# Fitting a minibinder to the oxidoreductase HTATIP2

The site on the Brachionus oxidoreductase HTATIP2 posed a mixed chemical problem. Its leucines, isoleucines and phenylalanines lay beside serines, lysine and arginine, so a partner had to cover an oily surface while accommodating polar and charged neighbours. The starting point was a helical minibinder of 94 residues.

Target sequence: MNPNFVKIEPKSLSVAIVGFTGECGKALAKEILSNDLFSRTLLIGRRKVDFDQEFYKKGEQTIVDFDKLEEYEEVFKNVDVIYCCLGTTRAKAGVDGFRKVDFDYVNNTATVAAKNGCKQFHLVSSSGANKNSSLLYPQVKGLAEEAVNKHGFDKTFIYRPKLLIGTDREESRVGESIFRALTKPFQYIAPTLLTTPIDTLAKAMLTNTFLNNKLSDDKNQLIENSMIFEASEIYEKFIKSDK

Starting binder sequence: QSALVRFLADLAREGGSPEEVIELVQALAEAFRAIKDDERVERALDEMRRDFDELVEHGEMSPEEAEEFIRYLRRDYGGDAEAVAEALERYLER

Modelled complex:
């Protein structure tokens, strides 16, 4: 064990994955539930999902109305860690719907979590997030980061992955063959500059949950893509091998 | 330039994600600037060109689109990425 880190024992914490049907949420749920990493795992979303794989039965699906999340405070009591994987696109939801999901619902989740004793809040953002951008997507992501950082959790982690890969075709919004042609050269030449494997992101989030750097007092931590890759290596070496 | 924006718009419509296409354009520009090695940049562009030739052969990309995209990336390390993203957003609002 690295002497500068404090390891939290598996099954000592409860977790909620908010937005569990997306690629990030599915990758987290798979790793958490397959390896029994938490004492309790909530899968919070807008609708119930029938999963084929047996390990999902260990998770508790909870349906909420994100417009009225204050009516669901009981759901968030005794949840130590939140992974916020909420997101949509302008194509699916329009401009107003995109702002609603990627900003309002994210902030509503952070608000109810903070009010009910959540210790760690993890937000999946994006590289290039910038609240001052003239572009819709970077602006909304930047505003969400700012809002989440204001809630005073024991730890807040903001992840800025680059382009996510290793997802299925339904989660990709770019033509698969064109996306591959544009990204493949960089996977050999500079693997951290353009893309982020979805499993790498999930493992990085789990590392930061269970390994606290006892030399840092910073409550708000920004995790850029190179740090995502570094944390994922720690997960394989220290977290998963100790389960 | 207008062929590039049309190509990116078609890609965004078919994939359903203008946000992902904008992020891709910006990330590519940043990645090329970060390499700082002209030989490595040229190798990446050569590999990308070979994959584009296959897409053109299968009708998934026009020769004009492939040529304009490579020229964009080589020019100023994609220094106009934000302008291209803004043009894409305006085009998609039509």
């Amino acid at each position: 064990m690295n002497p500068n880190f404090v390891k939290i024992e598996p099954k000592s914490l409860s977790v909620a994955i908010v937005g569990f049907t997306g690629e990030c949420g599915k990758a987290l749920a798979k790793e958490i539930l397959s390896n029994d990493l938490f004492s309790r795992t909530l899968l919070i979303g807008r609708r119930k999902v029938d999963f084929d794989q047996e390990f999902y039965k260990k998770g508790e699906q909870t349906i909420v109305d994100f417009d009225k999340l204050e009516e669901y405070e009981e759901v968030f009591k005794n949840v130590d860690v939140i992974y916020c994987c909420l997101g949509t696109t302008r194509a699916k939801a329009g401009v107003d719907g995109f702002r609603k999901v990627d900003f309002d619902y994210v902030n509503n989740t952070a608000t109810v979590a903070a009010k009910n004793g959540c210790k760690q809040f993890h937000l999946v953002s994006s590289s290039g997030a910038n609240k001052n951008s003239s572009l819709l997507y970077p602006q909304v992501k930047g505003l969400a980061e700012e809002a989440v950082n204001k809630h005073g959790f024991d730890k807040t982690f903001i992840y800025r992955p680059k382009l996510l890969i290793g997802t299925d075709r339904e989660e990709s919004r770019v033509g698969e063959s064109i996306f591959r042609a544009l990204t493949k050269p960089f996977q050999y030449i500079a693997p951290t500059l353009l893309t982020t494997p979805i499993d790498t992101l999930a493992k990085a989030m789990l590392t930061n949950t269970f390994l606290n750097n006892k030399l840092s007092d910073d409550k708000n931590q920004l995790i850029e893509n190179s740090m995502i890759f570094e944390a994922s290596e720690i997960y394989e070496k220290f977290i998963k091998s100790d389960k | 330039q207008s062929a590039l924006v049309r190509f990116l718009a078609d890609l965004a419509r078919e994939g359903g994600s203008p946000e992902e296409v904008i992020e891709l354009v910006q990330a590519l520009a940043e990645a090329f600037r970060a390499i700082k090695d002209d030989e490595r940049v040229e190798r990446a562009l050569d590999e990308m060109r070979r994959d584009f030739d296959e897409l053109v052969e299968h009708g998934e990309m026009s020769p004009e689109e492939a040529e304009e995209f490579i020229r964009y990336l080589r020019r100023d390390y994609g220094g106009d990425a934000e302008a291209v993203a803004e043009a894409l957003e305006r085009y998609l609002e039509r």

All structures and binding effects described here were inferred by computation, and none was measured. Each design was made from the best one so far, called the parent sequence, and ranked against it. Mutations always refer to the binder.

## The nonpolar face and its rim

The first design combined phenylalanine 7 to leucine, leucine 11 to glutamine, glutamate 20 to leucine and valine 21 to isoleucine, and it ranked far worse. In the parent sequence, Phe7 and Leu11 had both rested on target Ile178, with Leu11 also reaching target Gly175, while Glu20 and Val21 made little or no contact. The new complex could not be modelled reliably. Weakening the nonpolar cover over Ile178 was a plausible cause, but the four mutations could not be separated.

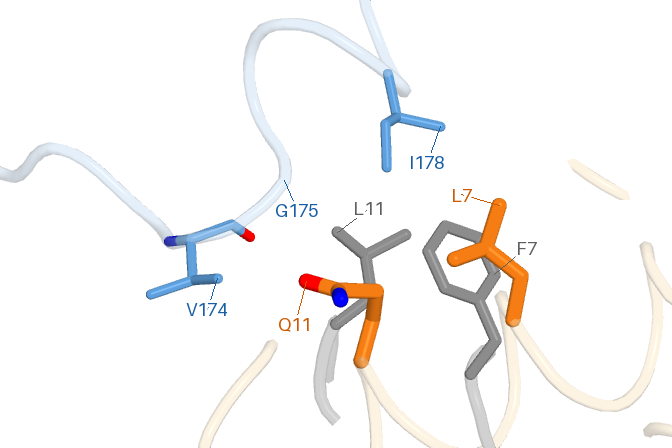
Leucine 11 to glutamine and phenylalanine 7 to leucine near target Val174, Gly175 and Ile178, with old side chains in gray, new ones in orange and target residues in blue. Throughout, dashed lines are the polar contacts of just the one model drawn; the discussion ignores those that don't recur across predictions.

Methionine 48 to glutamine also ranked far worse. Met48 had lain against target Leu182, and with glutamine no dependable binding arrangement emerged. The two side chains are similar in length, so the likely problem was a polar amide on a surface that offered it few hydrogen bonds.

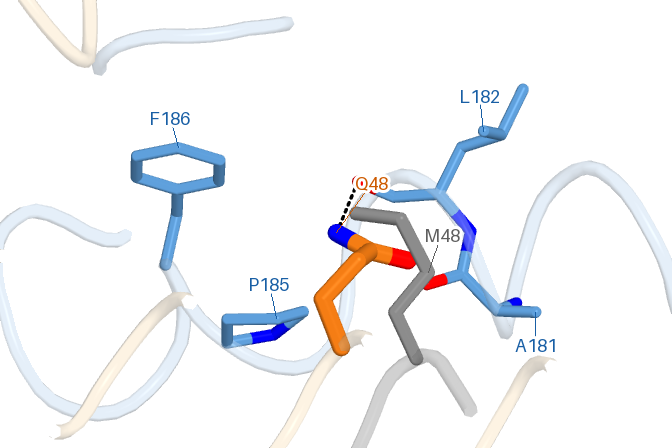
Methionine 48 to glutamine beside target Ala181, Leu182, Pro185 and Phe186.

Glutamate 19 to tryptophan left the ranking about the same. Glu19 had touched target Thr89, Arg90 and Tyr137 and hydrogen-bonded to the Arg90 backbone. Tryptophan kept the Tyr137 contact and reached target Ala91, Phe98 and Leu136 instead of the others, apparently an even trade of polar contact for nonpolar packing. It was not retained.

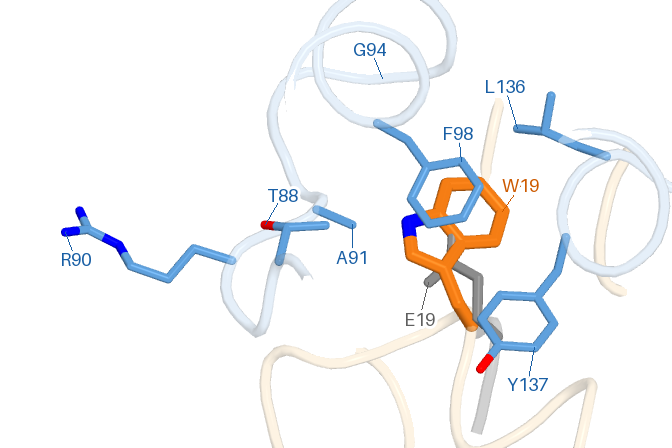
Glutamate 19 to tryptophan among target residues including Arg90, Ala91, Phe98, Leu136 and Tyr137.

With alanine 44 to phenylalanine, the design ranked far worse. Ala44 had only grazed target Pro185 and Ile189, and the mutant could not be placed on the target with confidence. A large, rigid ring may have been more than that space could hold.

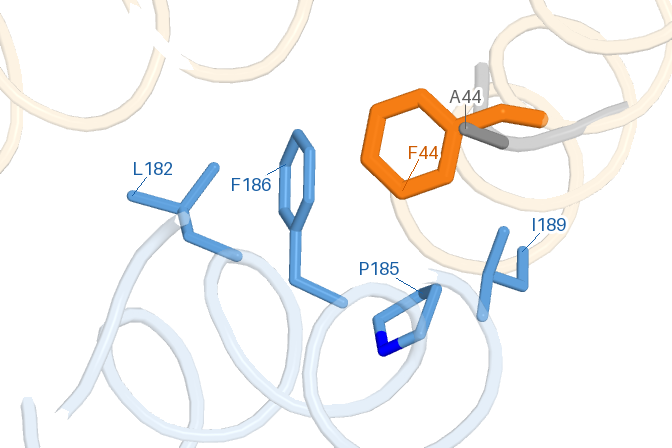
Alanine 44 to phenylalanine near target Leu182, Pro185, Phe186 and Ile189.

Alanine 31 to serine, phenylalanine 69 to leucine, glutamate 82 to serine and glutamate 89 to lysine together ranked worse. Ala31 had sat against target Phe186 and Leu193, and Phe69 against target Leu182, while Glu82 had only brushed target Ser134. The binder's Glu89 had formed a salt bridge with target Arg90. The new model was too uncertain to read. Poorer nonpolar packing or a positive charge facing arginine could each have contributed.

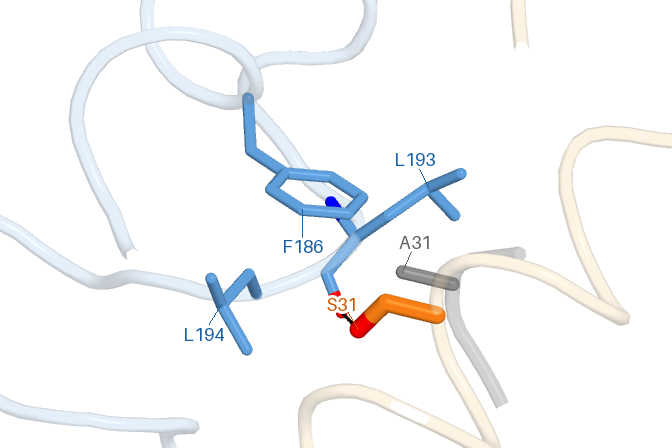
Alanine 31 to serine beside target Phe186, Leu193 and Leu194.

Glutamate 30 to leucine ranked far worse on its own. It removed a salt bridge to target Lys162, and no trustworthy complex was predicted. Leucine could not balance the lysine's charge, which suggested that this pairing mattered.

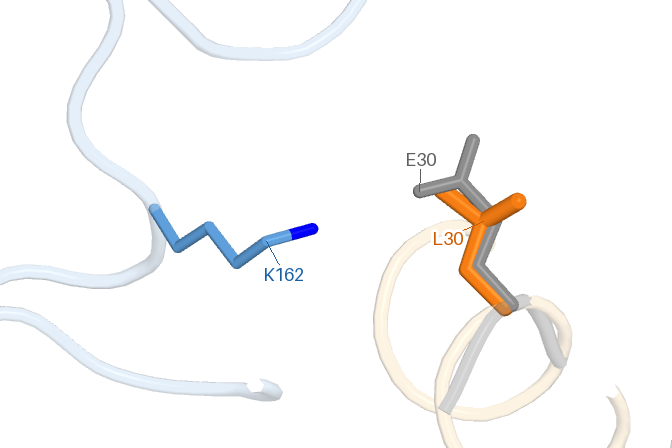
Glutamate 30 to leucine opposite target Lys162.

Methionine 48 to isoleucine ranked better and gave the new parent sequence. Isoleucine kept the contact with target Leu182 and added target Pro185. Nearby, binder Leu24 moved from target Leu163 to Phe179, and Val21 met target Val174. Taken with the glutamine result, this suggested that position 48 needed a nonpolar side chain and that a compact, branched one fitted well.

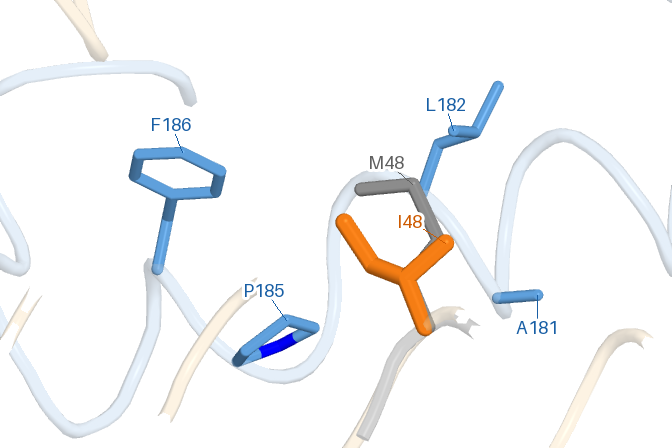
Methionine 48 to isoleucine beside target Ala181, Leu182, Pro185 and Phe186.

## Along the binder's second helix

Valine 21 to leucine ranked about level with the parent sequence and was set aside. Leucine lost valine's contact with target Val174. Elsewhere, binder Glu20 gained a salt bridge to target Arg173 while Glu19 lost one to target Arg90, so the shifts may have cancelled.

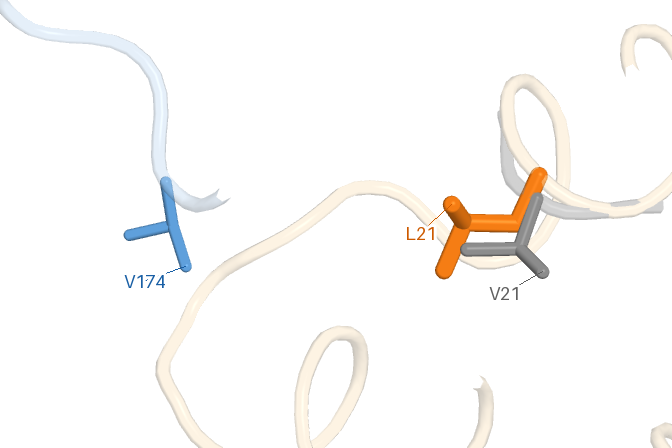
Valine 21 to leucine near target Val174.

The design carrying leucine 24 to glutamate ranked far worse. Leu24 had nestled against target Phe179, and the mutant yielded no reliable complex. Burying a carboxylate against nonpolar side chains is costly because it must shed water, and that probably explained the result.

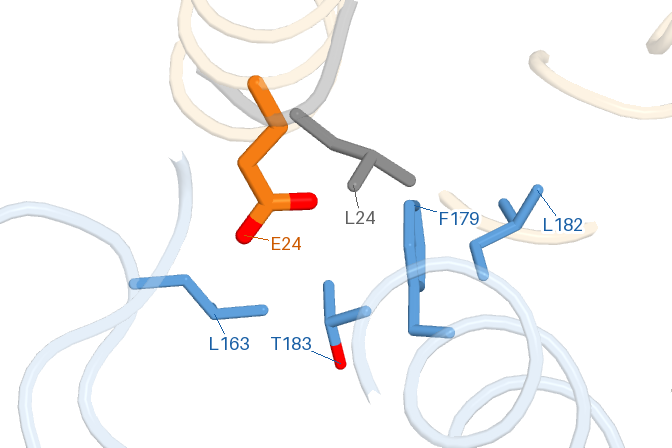
Leucine 24 to glutamate among target Leu163, Phe179, Leu182 and Thr183.

Phenylalanine 32 to valine made no real difference to the ranking and was not kept. Valine still reached target Phe186, and binder Leu28 gained contact with the same ring. An aromatic side chain therefore seemed unnecessary at position 32.

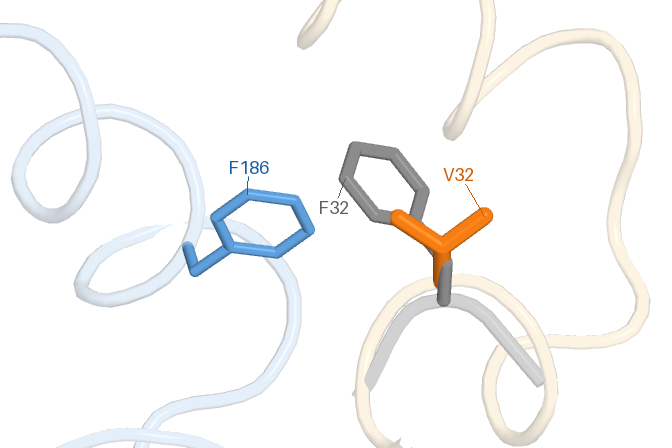
Phenylalanine 32 to valine beside target Phe186.

## The polar edge

After glutamate 86 to aspartate, the ranking was essentially unchanged, and the parent sequence stayed in place. The shorter acid lost a hydrogen bond to target Ser134 and only skimmed target Leu135. That bond probably contributed little, as is common where water competes for the same groups.

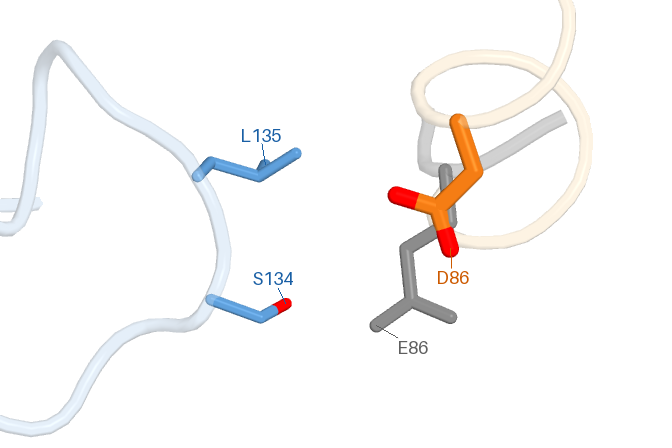
Glutamate 86 to aspartate near target Ser134 and Leu135.

Serine 17 to aspartate ranked better and was carried forward. Serine, in the loop before the second helix, had made only glancing contact with the target, whereas aspartate settled against target Thr89. Binder Glu89 also regained a hydrogen bond to the backbone of target Leu136, although two contacts with target Val174 disappeared. Aspartate may have steadied the start of the helix or suited the positive charge of nearby target Arg90, but the contacts did not settle the cause.

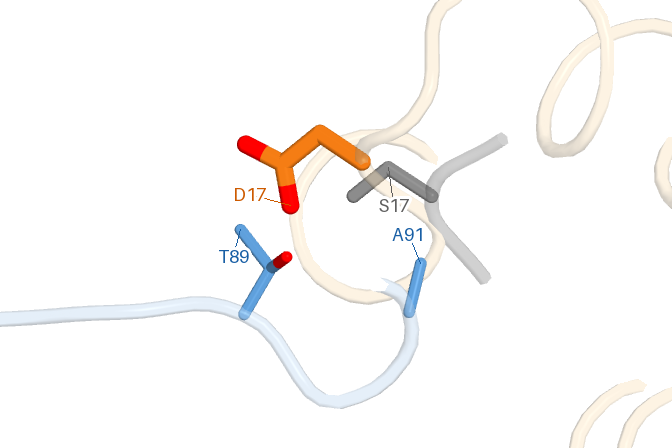
Serine 17 to aspartate beside target Thr89 and Ala91.

## Around target Phe186

Alanine 44 to leucine ranked better, and this design became the parent sequence. Where alanine had scarcely reached the surface, leucine packed against target Pro185, Phe186 and Ile189. Binder Leu28 and Arg43 also gained contacts, though a hydrogen bond and a salt bridge were lost elsewhere. Leucine seemed to fill a space that alanine left open and that phenylalanine, tried in an earlier parent sequence, fitted poorly.

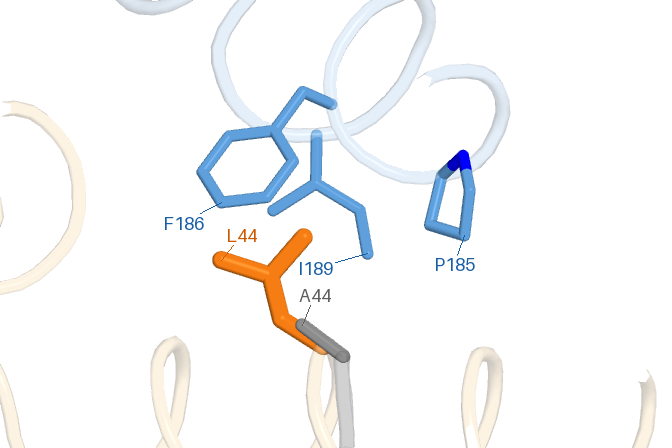
Alanine 44 to leucine beside target Pro185, Phe186 and Ile189.

Phenylalanine 32 to alanine ranked worse. Alanine had no lasting contact with target Phe186 or any other target residue. Since valine had been tolerated earlier, the position appeared to need enough nonpolar bulk to reach that ring.

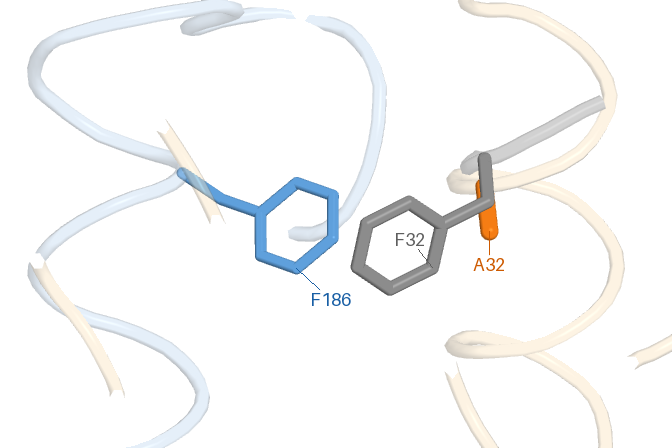
Phenylalanine 32 to alanine near target Phe186.

## Around target Arg90 and Tyr137

A design joining glutamate 19 to aspartate, glutamate 23 to methionine, glutamate 42 to aspartate and aspartate 51 to asparagine ranked better, and all four mutations were retained. Asp19 preserved the salt bridge to target Arg90 and the contact with target Tyr137. Met23 kept contact with target Leu163 and added Tyr137, putting a nonpolar chain where a charge had been. Asn51 added a hydrogen bond to the backbone of target Ala181, something its amide could donate and a carboxylate could not. Position 42 stayed clear of the target. Met23 and Asn51 were plausible contributors, but neither was tested alone.

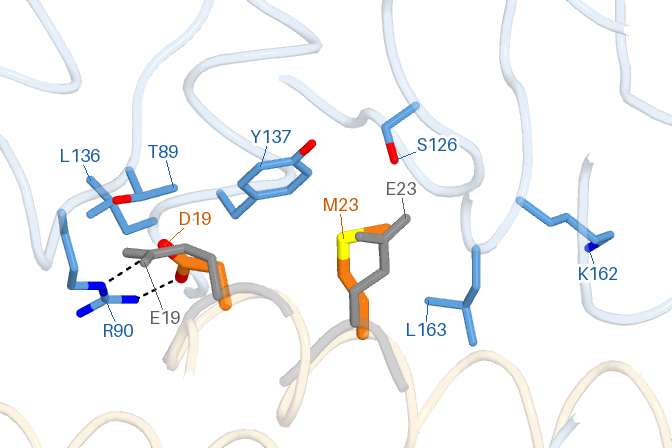
Glutamate 19 to aspartate and glutamate 23 to methionine among target residues including Arg90, Tyr137 and Leu163.

Leucine 11 to valine, glutamate 14 to arginine, aspartate 19 to serine and glutamate 89 to tyrosine ranked worse as a set. Both of these positions' salt bridges to target Arg90, from binder Asp19 and Glu89, were lost, although Tyr89 still leaned on the arginine. Val11 drew back from target Gly175 and Ile178, while Arg14 gained contact with target Val174. Lost charge pairing and thinner packing were both reasonable explanations, and their shares remained unknown.

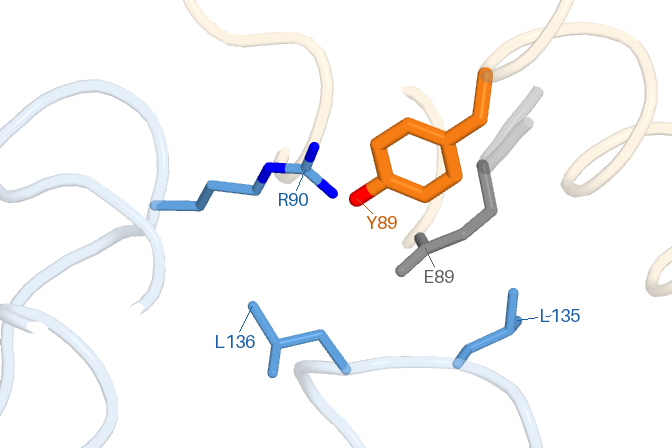
Glutamate 89 to tyrosine beside target Arg90, Leu135 and Leu136.

Proline 18 to isoleucine ranked much the same as the parent sequence and was not adopted. Proline had rested against target Arg90, which isoleucine only brushed, suggesting that this contact mattered little.

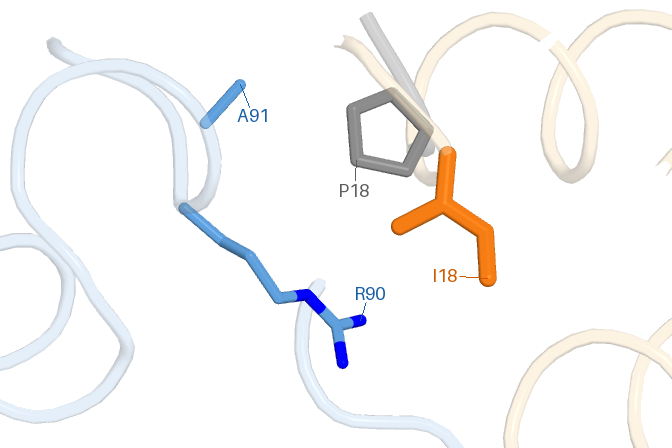
Proline 18 to isoleucine near target Arg90 and Ala91.

## The resulting interface

The best design carried Asp17, Asp19, Met23, Asp42, Leu44, Ile48 and Asn51. It ranked far better than the starting binder, and its interface was predicted with confidence.

Final binder sequence: QSALVRFLADLAREGGDPDEVIMLVQALAEAFRAIKDDERVDRLLDEIRRNFDELVEHGEMSPEEAEEFIRYLRRDYGGDAEAVAEALERYLER

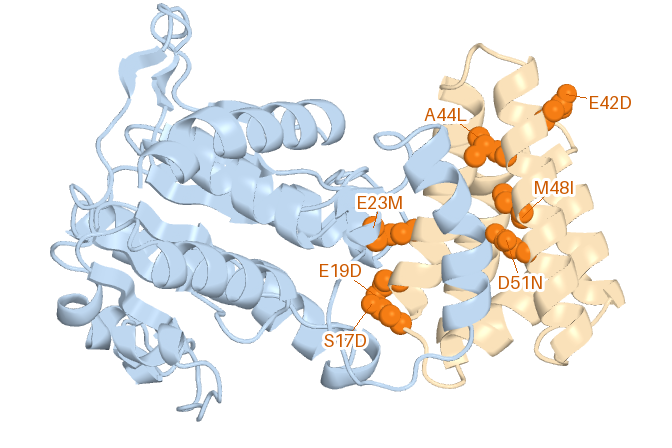
The whole final complex, with the target in pale blue, the binder in pale orange and the side chains that differ from the start as orange spheres.

The predictions favored a continuous nonpolar cover over the target's oily face. Binder Leu24 met target Leu163 and Phe179, Ile48 met target Leu182, and Leu44 lay across target Pro185, Phe186 and Ile189. Position 32 did well with phenylalanine or valine against Phe186. Binder Leu28, Ala31, Phe52 and Phe69 extended this cover, and Phe7 and Leu11 shielded target Ile178, though none of these was varied alone.

Around that core, the models favored an acid at binder position 30 facing target Lys162, and aspartate at position 17. Acids at binder positions 19 and 89 facing target Arg90, methionine at 23 and asparagine at 51 had support only from combined mutations, and position 19 also tolerated tryptophan. The changes to avoid, by these predictions, were a polar or charged side chain at 24 or 48, a bulky ring at 44, a side chain as small as alanine at 32, and loss of the acid at 30.